The target is bacterial peptide deformylase.

Target sequence: MKEPLPMINPTIISHLDETEKGWEGCLSVPGIRGQVPRYREIEVEYGDRHGNIHRQVFTDFVARIVQHEADHLNGIVFVDRVETTRDLVTEQEYQKLISVD

Starting nanobody, numbered sequentially along the chain: QVQLQESGGGLVQAGGSLRLSCAASGSTFSSSAMGWYRQAPGKEREFVAGIDPYGNPNYADSVKGRFTISRDNAKNTVYLQMNSLKPEDTAVYYCAVIDVSLSTGPGVILFQVDYWGQGTQVTVSS

Predicted structure:
């Protein structure tokens, strides 16, 4: 299972209601991280490299990444999705929070 | 090409602790998701813990509160701290790399599942 899995024009077509907050950041919002609620399970429709259409369910970090990147296609960044500005932190504070010894 | 080397397994009494390490070479570690899986004799390999490129951990329900995954990008290493071990945790533990290449092209996301490690045995005696 070493071949790339391209997802061309991914569209989220369904999801479970359950969400989970998790850390996100991106280069378009430098120096800021946020706790962003995302659906824990999504169904995605996408094209492969041959033009065939697929539907697949994703969970875990893949579901988060797909939702994050699908938002970018619509001009939405992770700061638009936080529930409150209290869920935003600086990169420096983020590093302290994840350094749990 | 990525190579994974697990270490830190061994024999421990129930209630004890172990720390597994997985050193990765040959890839962009900081952009990859890392995970731990385990396989007990006669059972299918199961997910234990993962840590995504954003640093978010994720755990199987059976290990939440007892296991902690972390990563050290300077050493290209992922760790699994296992506390309060139970006999049911006995398995071969495998490190895995999932190279997630977030495409810079519009409308394309690439995933590449790269490697499993060779495994390290964890045995928890009652």
């Amino acid at each position: 299972m070493k071949e790339p899995l391209p997802m061309i024009n991914p569209t989220i077509i369904s999801h479970l209601d359950e969400t989970e907050k998790g850390w996100e950041g991106c280069l378009s919002v430098p120096g800021i991280r946020g706790q962003v609620p995302r659906y824990r399970e999504i169904e995605v429709e996408y094209g492969d490299r041959h033009g065939n259409i697929h539907r697949q369910v994703f969970t875990d970090f893949v579901a988060r990444i797909v939702q994050h990147e699908a938002d970018h296609l619509n001009g939405i960044v992770f700061v638009d999705r936080v529930e409150t500005t209290r869920d935003l932190v600086t990169e420096q504070e983020y590093q302290k929070l994840i350094s749990v010894d | 090409q990525v190579q994974l080397q697990e270490s830190g397994g061994g024999l421990v009494q129930a209630g004890g602790s172990l720390r597994l390490s997985c050193a990765a070479s040959g890839s962009t570690f900081s952009s990859s998701a890392m995970g731990w899986y385990r396989q007990a004799p006669g059972k299918e390999r199961e997910f234990v813990a993962g840590i995504d490129p954003y640093g978010n951990p994720n755990y199987a329900d059976s290990v939440k509160g007892r296991f902690t995954i972390s990563r050290d990008n300077a050493k290209n290493t992922v760790y699994l701290q296992m506390n309060s071990l139970k006999p049911e945790d006995t398995a071969v533990y495998y490190c895995a790399v999932i190279d997630v290449s977030l495409s810079t092209g519009p409308g394309v996301i690439l995933f590449q599942v790269d490697y499993w490690g060779q495994g390290t045995q964890v045995t928890v005696s009652s």

All structures and effects described here are computed, and none has been confirmed by experiment.

The first mutant carries Y115Q in CDR3 of the starting nanobody, the initial template, which has no reliable pose from which to assign contacts. Predicted affinity is essentially unchanged. The pose remains uncertain, and the replacement is dropped.

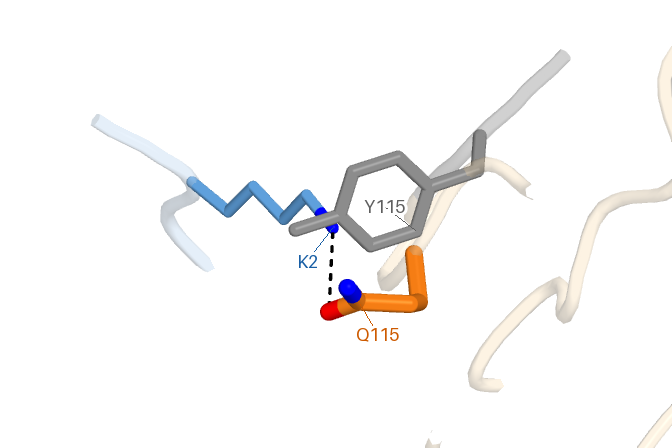
Y115Q near target K2, with the old side chain in gray, the new one in orange and target residues in blue. Dashes in these pictures mark polar contacts in a single prediction; the description keeps to bonds found in a majority of the models.

D52I in CDR2 and D114W in CDR3 exchange two acidic residues, neither with assignable contacts, for hydrophobic ones. The pair is computed to be unfavorable. No dependable pose emerges to explain why.

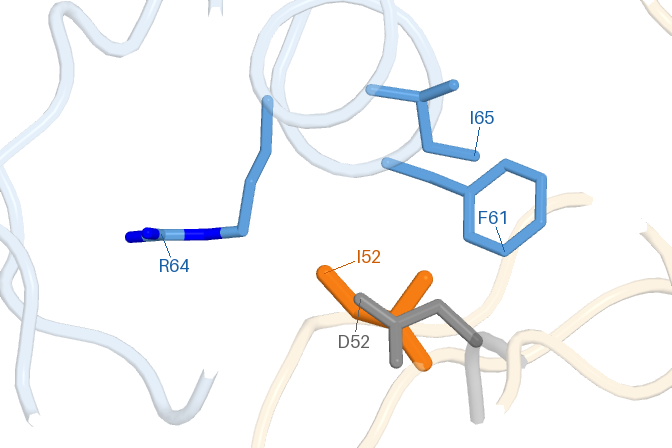
D52I with target F61, R64 and I65.

Y115H puts a smaller aromatic ring at position 115, whose partners are still undefined. The calculation is indifferent to it. The binding mode stays unresolved, and the template keeps tyrosine.

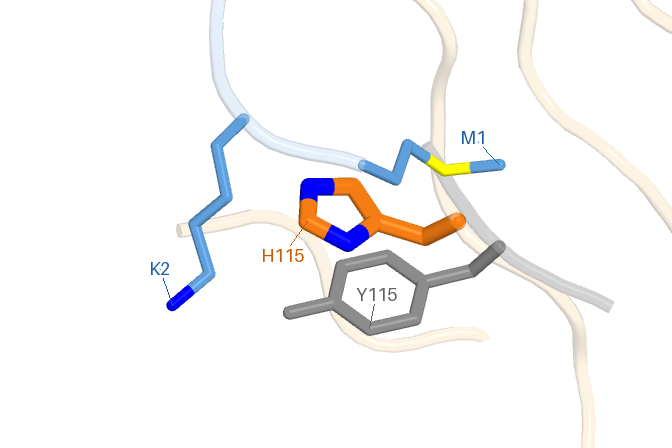
Y115H with target M1 and K2.

Y54K in CDR2 is combined with G107S in CDR3, again at positions without known contacts. This mutant is expected to reduce affinity. It also lacks a reliable pose, so no structural cause can be offered.

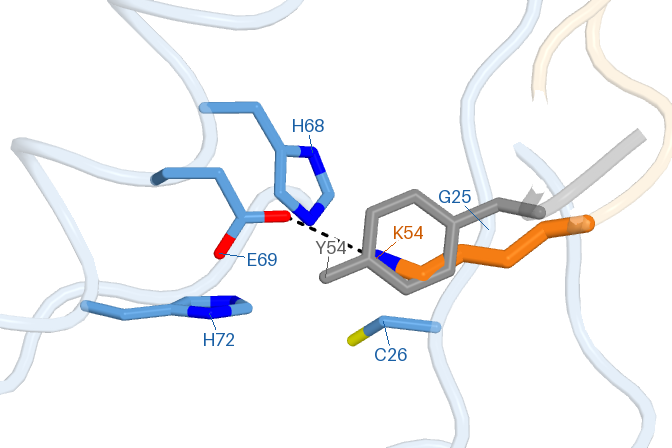
Y54K with target G25, C26, H68, E69 and H72, the old binder superimposed on the new pose.

Y54S alone trades the same unplaced ring for a small polar group. The computed effect is neutral. Placement on the target is still uncertain, and the starting sequence remains the template.

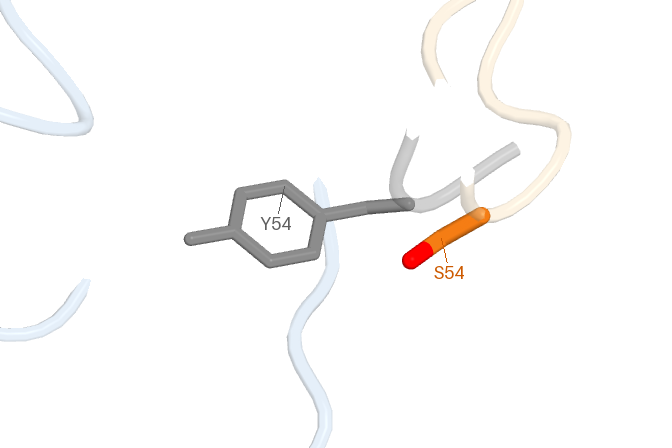
Y54S, the old binder superimposed on the new pose, with no target residue close enough to draw.

G107N adds an amide side chain at a CDR3 glycine with no established partner. It is favored by the calculation and becomes the template. A confident pose now appears, with N107 lying against target N9 and the two backbones hydrogen bonded. Replacing a flexible glycine may help the loop settle into this pairing.

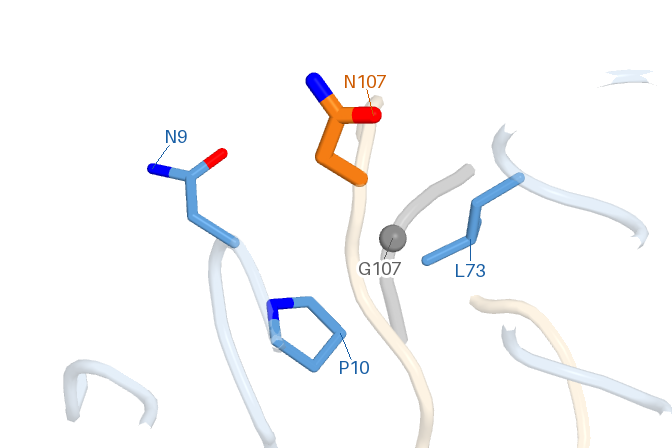
G107N with target N9, P10 and L73.

Y54R and G55R alter CDR2, where Y54 rests on target G25, C26 and L27 and makes a backbone hydrogen bond to R33, while G55 grazes target R33 and Y94. The double replacement is computed to be unfavorable, and the pose becomes unreliable. Long cationic side chains may be poorly tolerated beside target R33, though their separate effects are unknown.

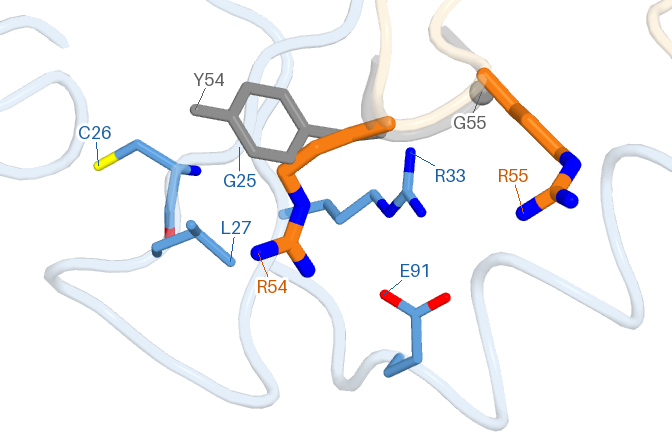
Y54R and G55R with target G25, C26, L27, R33 and E91.

G50A adds a methyl group to a CDR2 residue in marginal contact with target F61. It is expected to reduce affinity. The model no longer places the nanobody with confidence, suggesting that the target's ring needs the space glycine leaves open.

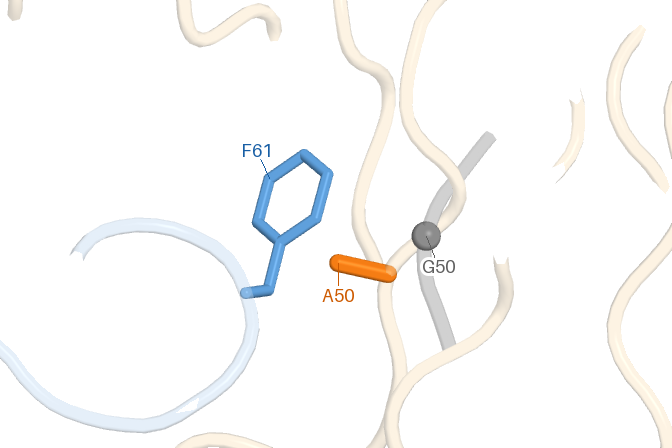
G50A with target F61.

The next mutant carries I109L and V113I in CDR3. I109 pairs through its backbone with target M7 and contacts M7, P10, E69, A70 and L73, whereas V113 has no consistent partner. The calculation strongly favors the pair, and both replacements enter the template. L109 keeps the backbone bond and the packing except that on M7, which binder F111 now takes up, and I113 just reaches target V62. The nonpolar side chains probably fit together better, but neither replacement can be credited alone.

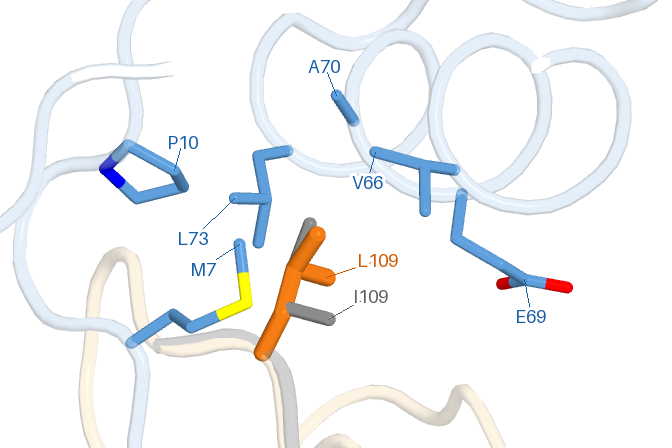
I109L with target M7, P10, V66, E69, A70 and L73.

V100Y and F111L also lie in CDR3. V100 sits against helical target residues I65, V66 and E69, while F111 bonds to the backbone of target L5 and covers M7, F58 and V62. Together they are expected to enhance affinity greatly, and both are carried forward. Y100 retains I65 and E69, and L111 retains the backbone bond, M7 and F58. In CDR2, G55 gains a backbone hydrogen bond to target R33, and P57 and N58 come to rest on target W23 and G22, respectively. Binder Y54 leaves target C26, V108 leaves I8, and N107 loses a hydrogen bond to N9 while staying paired with its backbone. Since the replaced residues gain no partners, the benefit may come from a reseating of the nanobody.

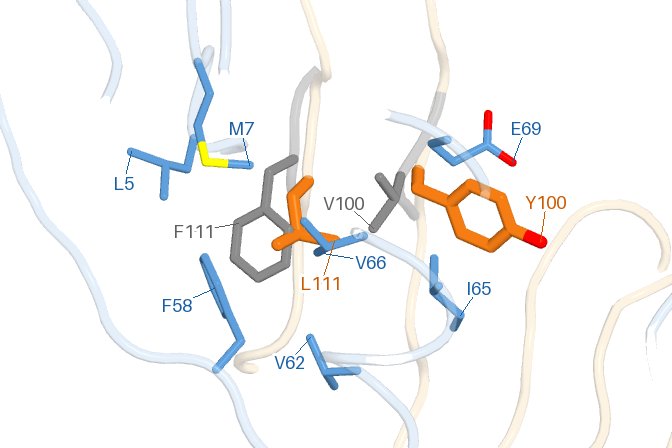
F111L and V100Y with target L5, M7, F58, V62, I65, V66 and E69.

Y54F and G55N return to CDR2, where Y54 now touches target L27 and G55 bonds to target R33. Predicted affinity stays about level, and the template is retained. Both interactions survive, suggesting that neither the tyrosine hydroxyl nor the glycine is essential. Elsewhere, binder N58 loses its packing on target R64, and binder D61 moves away from the like charge of target E18.

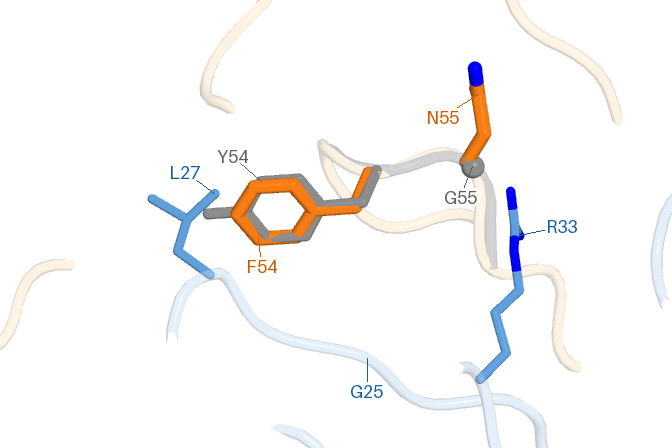
Y54F and G55N with target G25, L27 and R33.

L109F enlarges a residue that, in the current template, pairs with the backbone of target M7 and fits against M7, V66 and E69. This replacement is disfavored by the calculation. F109 keeps the same partners, but binder L102 loses target E69 and H72, and binder N58 no longer packs against target R64. The rigid ring may be too bulky to let its neighbors sit closely.

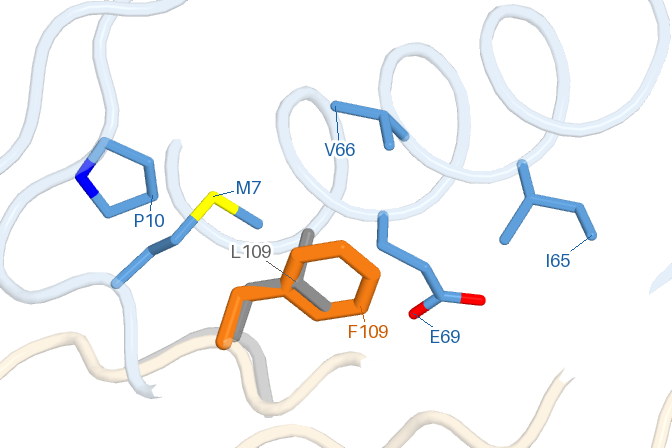
L109F with target M7, P10, I65, V66 and E69.

N56F is paired with Y100L. In CDR2, N56 contacts target W23, E24 and R33 and hydrogen bonds to R33, while Y100 lies on target I65 and E69. The mutant is computed to be highly unfavorable. F56 adds contact with target G25 but cannot make the hydrogen bond, and L100 keeps the tyrosine's partners. Binder G55, P57 and N58 lose their respective contacts with target R33, W23 and G22. New packing elsewhere, including Y54 on target C26 and V108 on target I8, suggests a drift toward the earlier seating, which either replacement could cause.

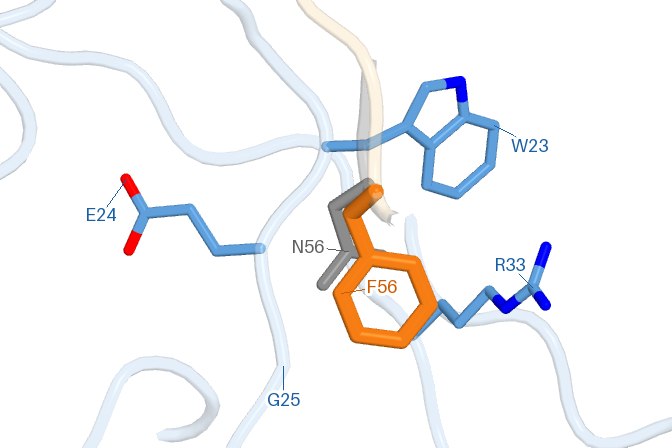
N56F with target W23, E24, G25 and R33.

N107S and L111P change CDR3 residues whose backbones pair with target N9 and L5, respectively. N107 also touches target L73, and L111 touches target M7 and F58. A large reduction in affinity is expected. Both backbone bonds disappear, leaving S107 on target I8 and P111 on target F58, V62 and V66. Binder V108 now pairs with target M7, and CDR2 loses its hydrogen bonds from G55 to target R33 and from N58 to target W23. Proline has no amide hydrogen and plausibly shifts the strand out of register, although the serine may contribute.

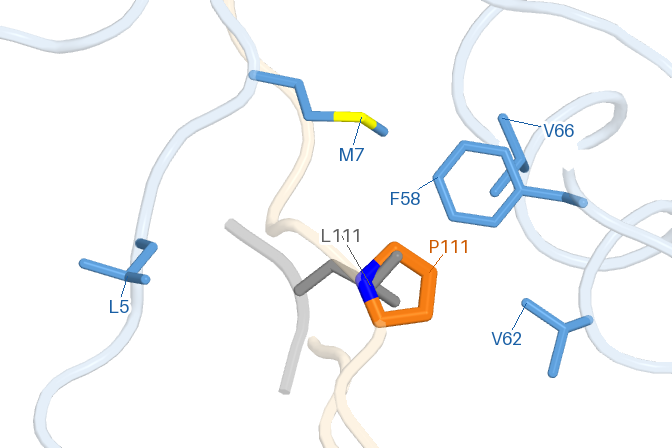
L111P with target L5, M7, F58, V62 and V66.

G50K and L110D introduce charges where G50 skims target F61 and L110 lies over target P4 and P6. The calculation strongly disfavors this mutant, for which no reliable pose is found. Lysine probably crowds a site that already tolerates alanine poorly, and aspartate is an unlikely match for nonpolar proline rings.

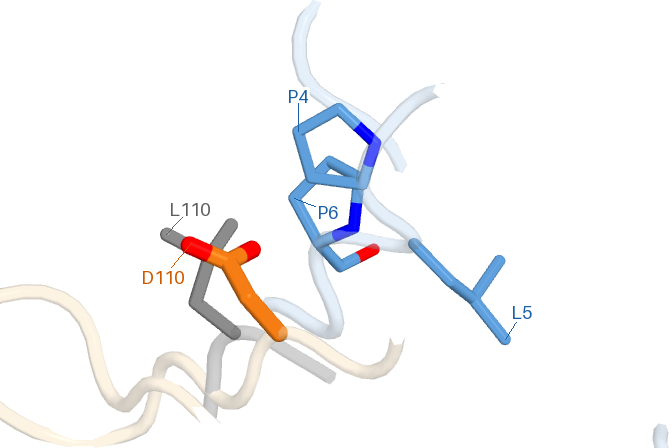
L110D with target P4, L5 and P6.

N56S and Y100I replace the asparagine that contacts target W23, E24 and R33 and the tyrosine on target I65 and E69. They are expected to reduce affinity sharply. S56 still touches W23 and hydrogen bonds to R33 but loses E24, and I100 adds target V66. Binder Y54 gains contacts along target G25 to L27, while G55 loses its bond to R33 and N58 its packing on target G22 and R64. The link from residue 56 to R33 thus appears insufficient by itself. Loss of Y100 may be the cause shared with the N56F/Y100L mutant, but it is never tested alone.

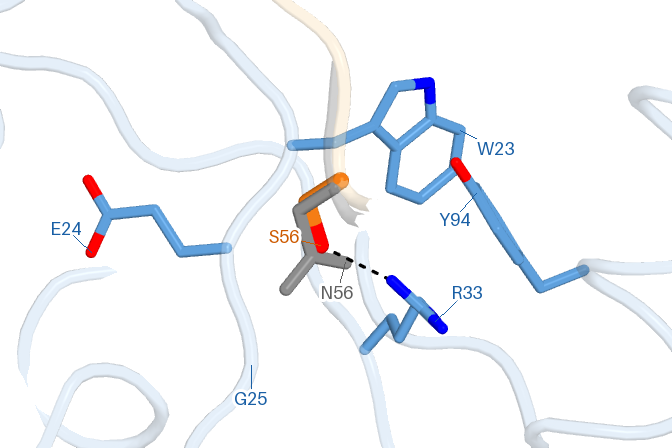
N56S with target W23, E24, G25, R33 and Y94.

The best design carries V100Y, G107N, I109L, F111L and V113I. It has a confidently modelled interface and is strongly favored over the start by the calculation.

Final sequence: QVQLQESGGGLVQAGGSLRLSCAASGSTFSSSAMGWYRQAPGKEREFVAGIDPYGNPNYADSVKGRFTISRDNAKNTVYLQMNSLKPEDTAVYYCAVIDYSLSTGPNVLLLQIDYWGQGTQVTVSS

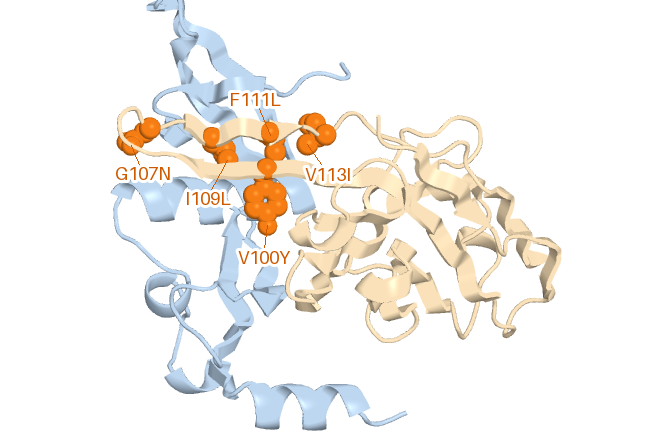
The final complex, with the target in pale blue, the binder in pale orange and side chains that differ from the start as orange spheres.

Against this target, the predictions favor a CDR3 that runs along the N-terminal strand, with the backbones of binder N107, L109 and L111 bonded to target N9, M7 and L5. Medium-sized aliphatic side chains suit the adjoining surface: L109 and L111 around target M7, F58 and V66, L110 on P4 and P6, and I113 on V62. On the target helix, the preferred design places aromatic Y100 over I65 and E69, and L102 against E69, H72 and L73.

In CDR2, the predictions favor glycine at 50 beside target F61 and retain the polar amides of N56 and N58, which hydrogen bond to target R33, W23 and R64. Positions 54 and 55 accept modest changes. Framework residues complete the modelled interface, with F47 on target F61 and salt bridges from D61 and K64 to target R40 and E20. The calculations argue against added bulk at binder position 50 and phenylalanine at 109. On evidence from double mutants only, they also disfavor proline in the paired strand, an acid at 110, basic residues at 54 and 55, and replacement of N56 together with Y100.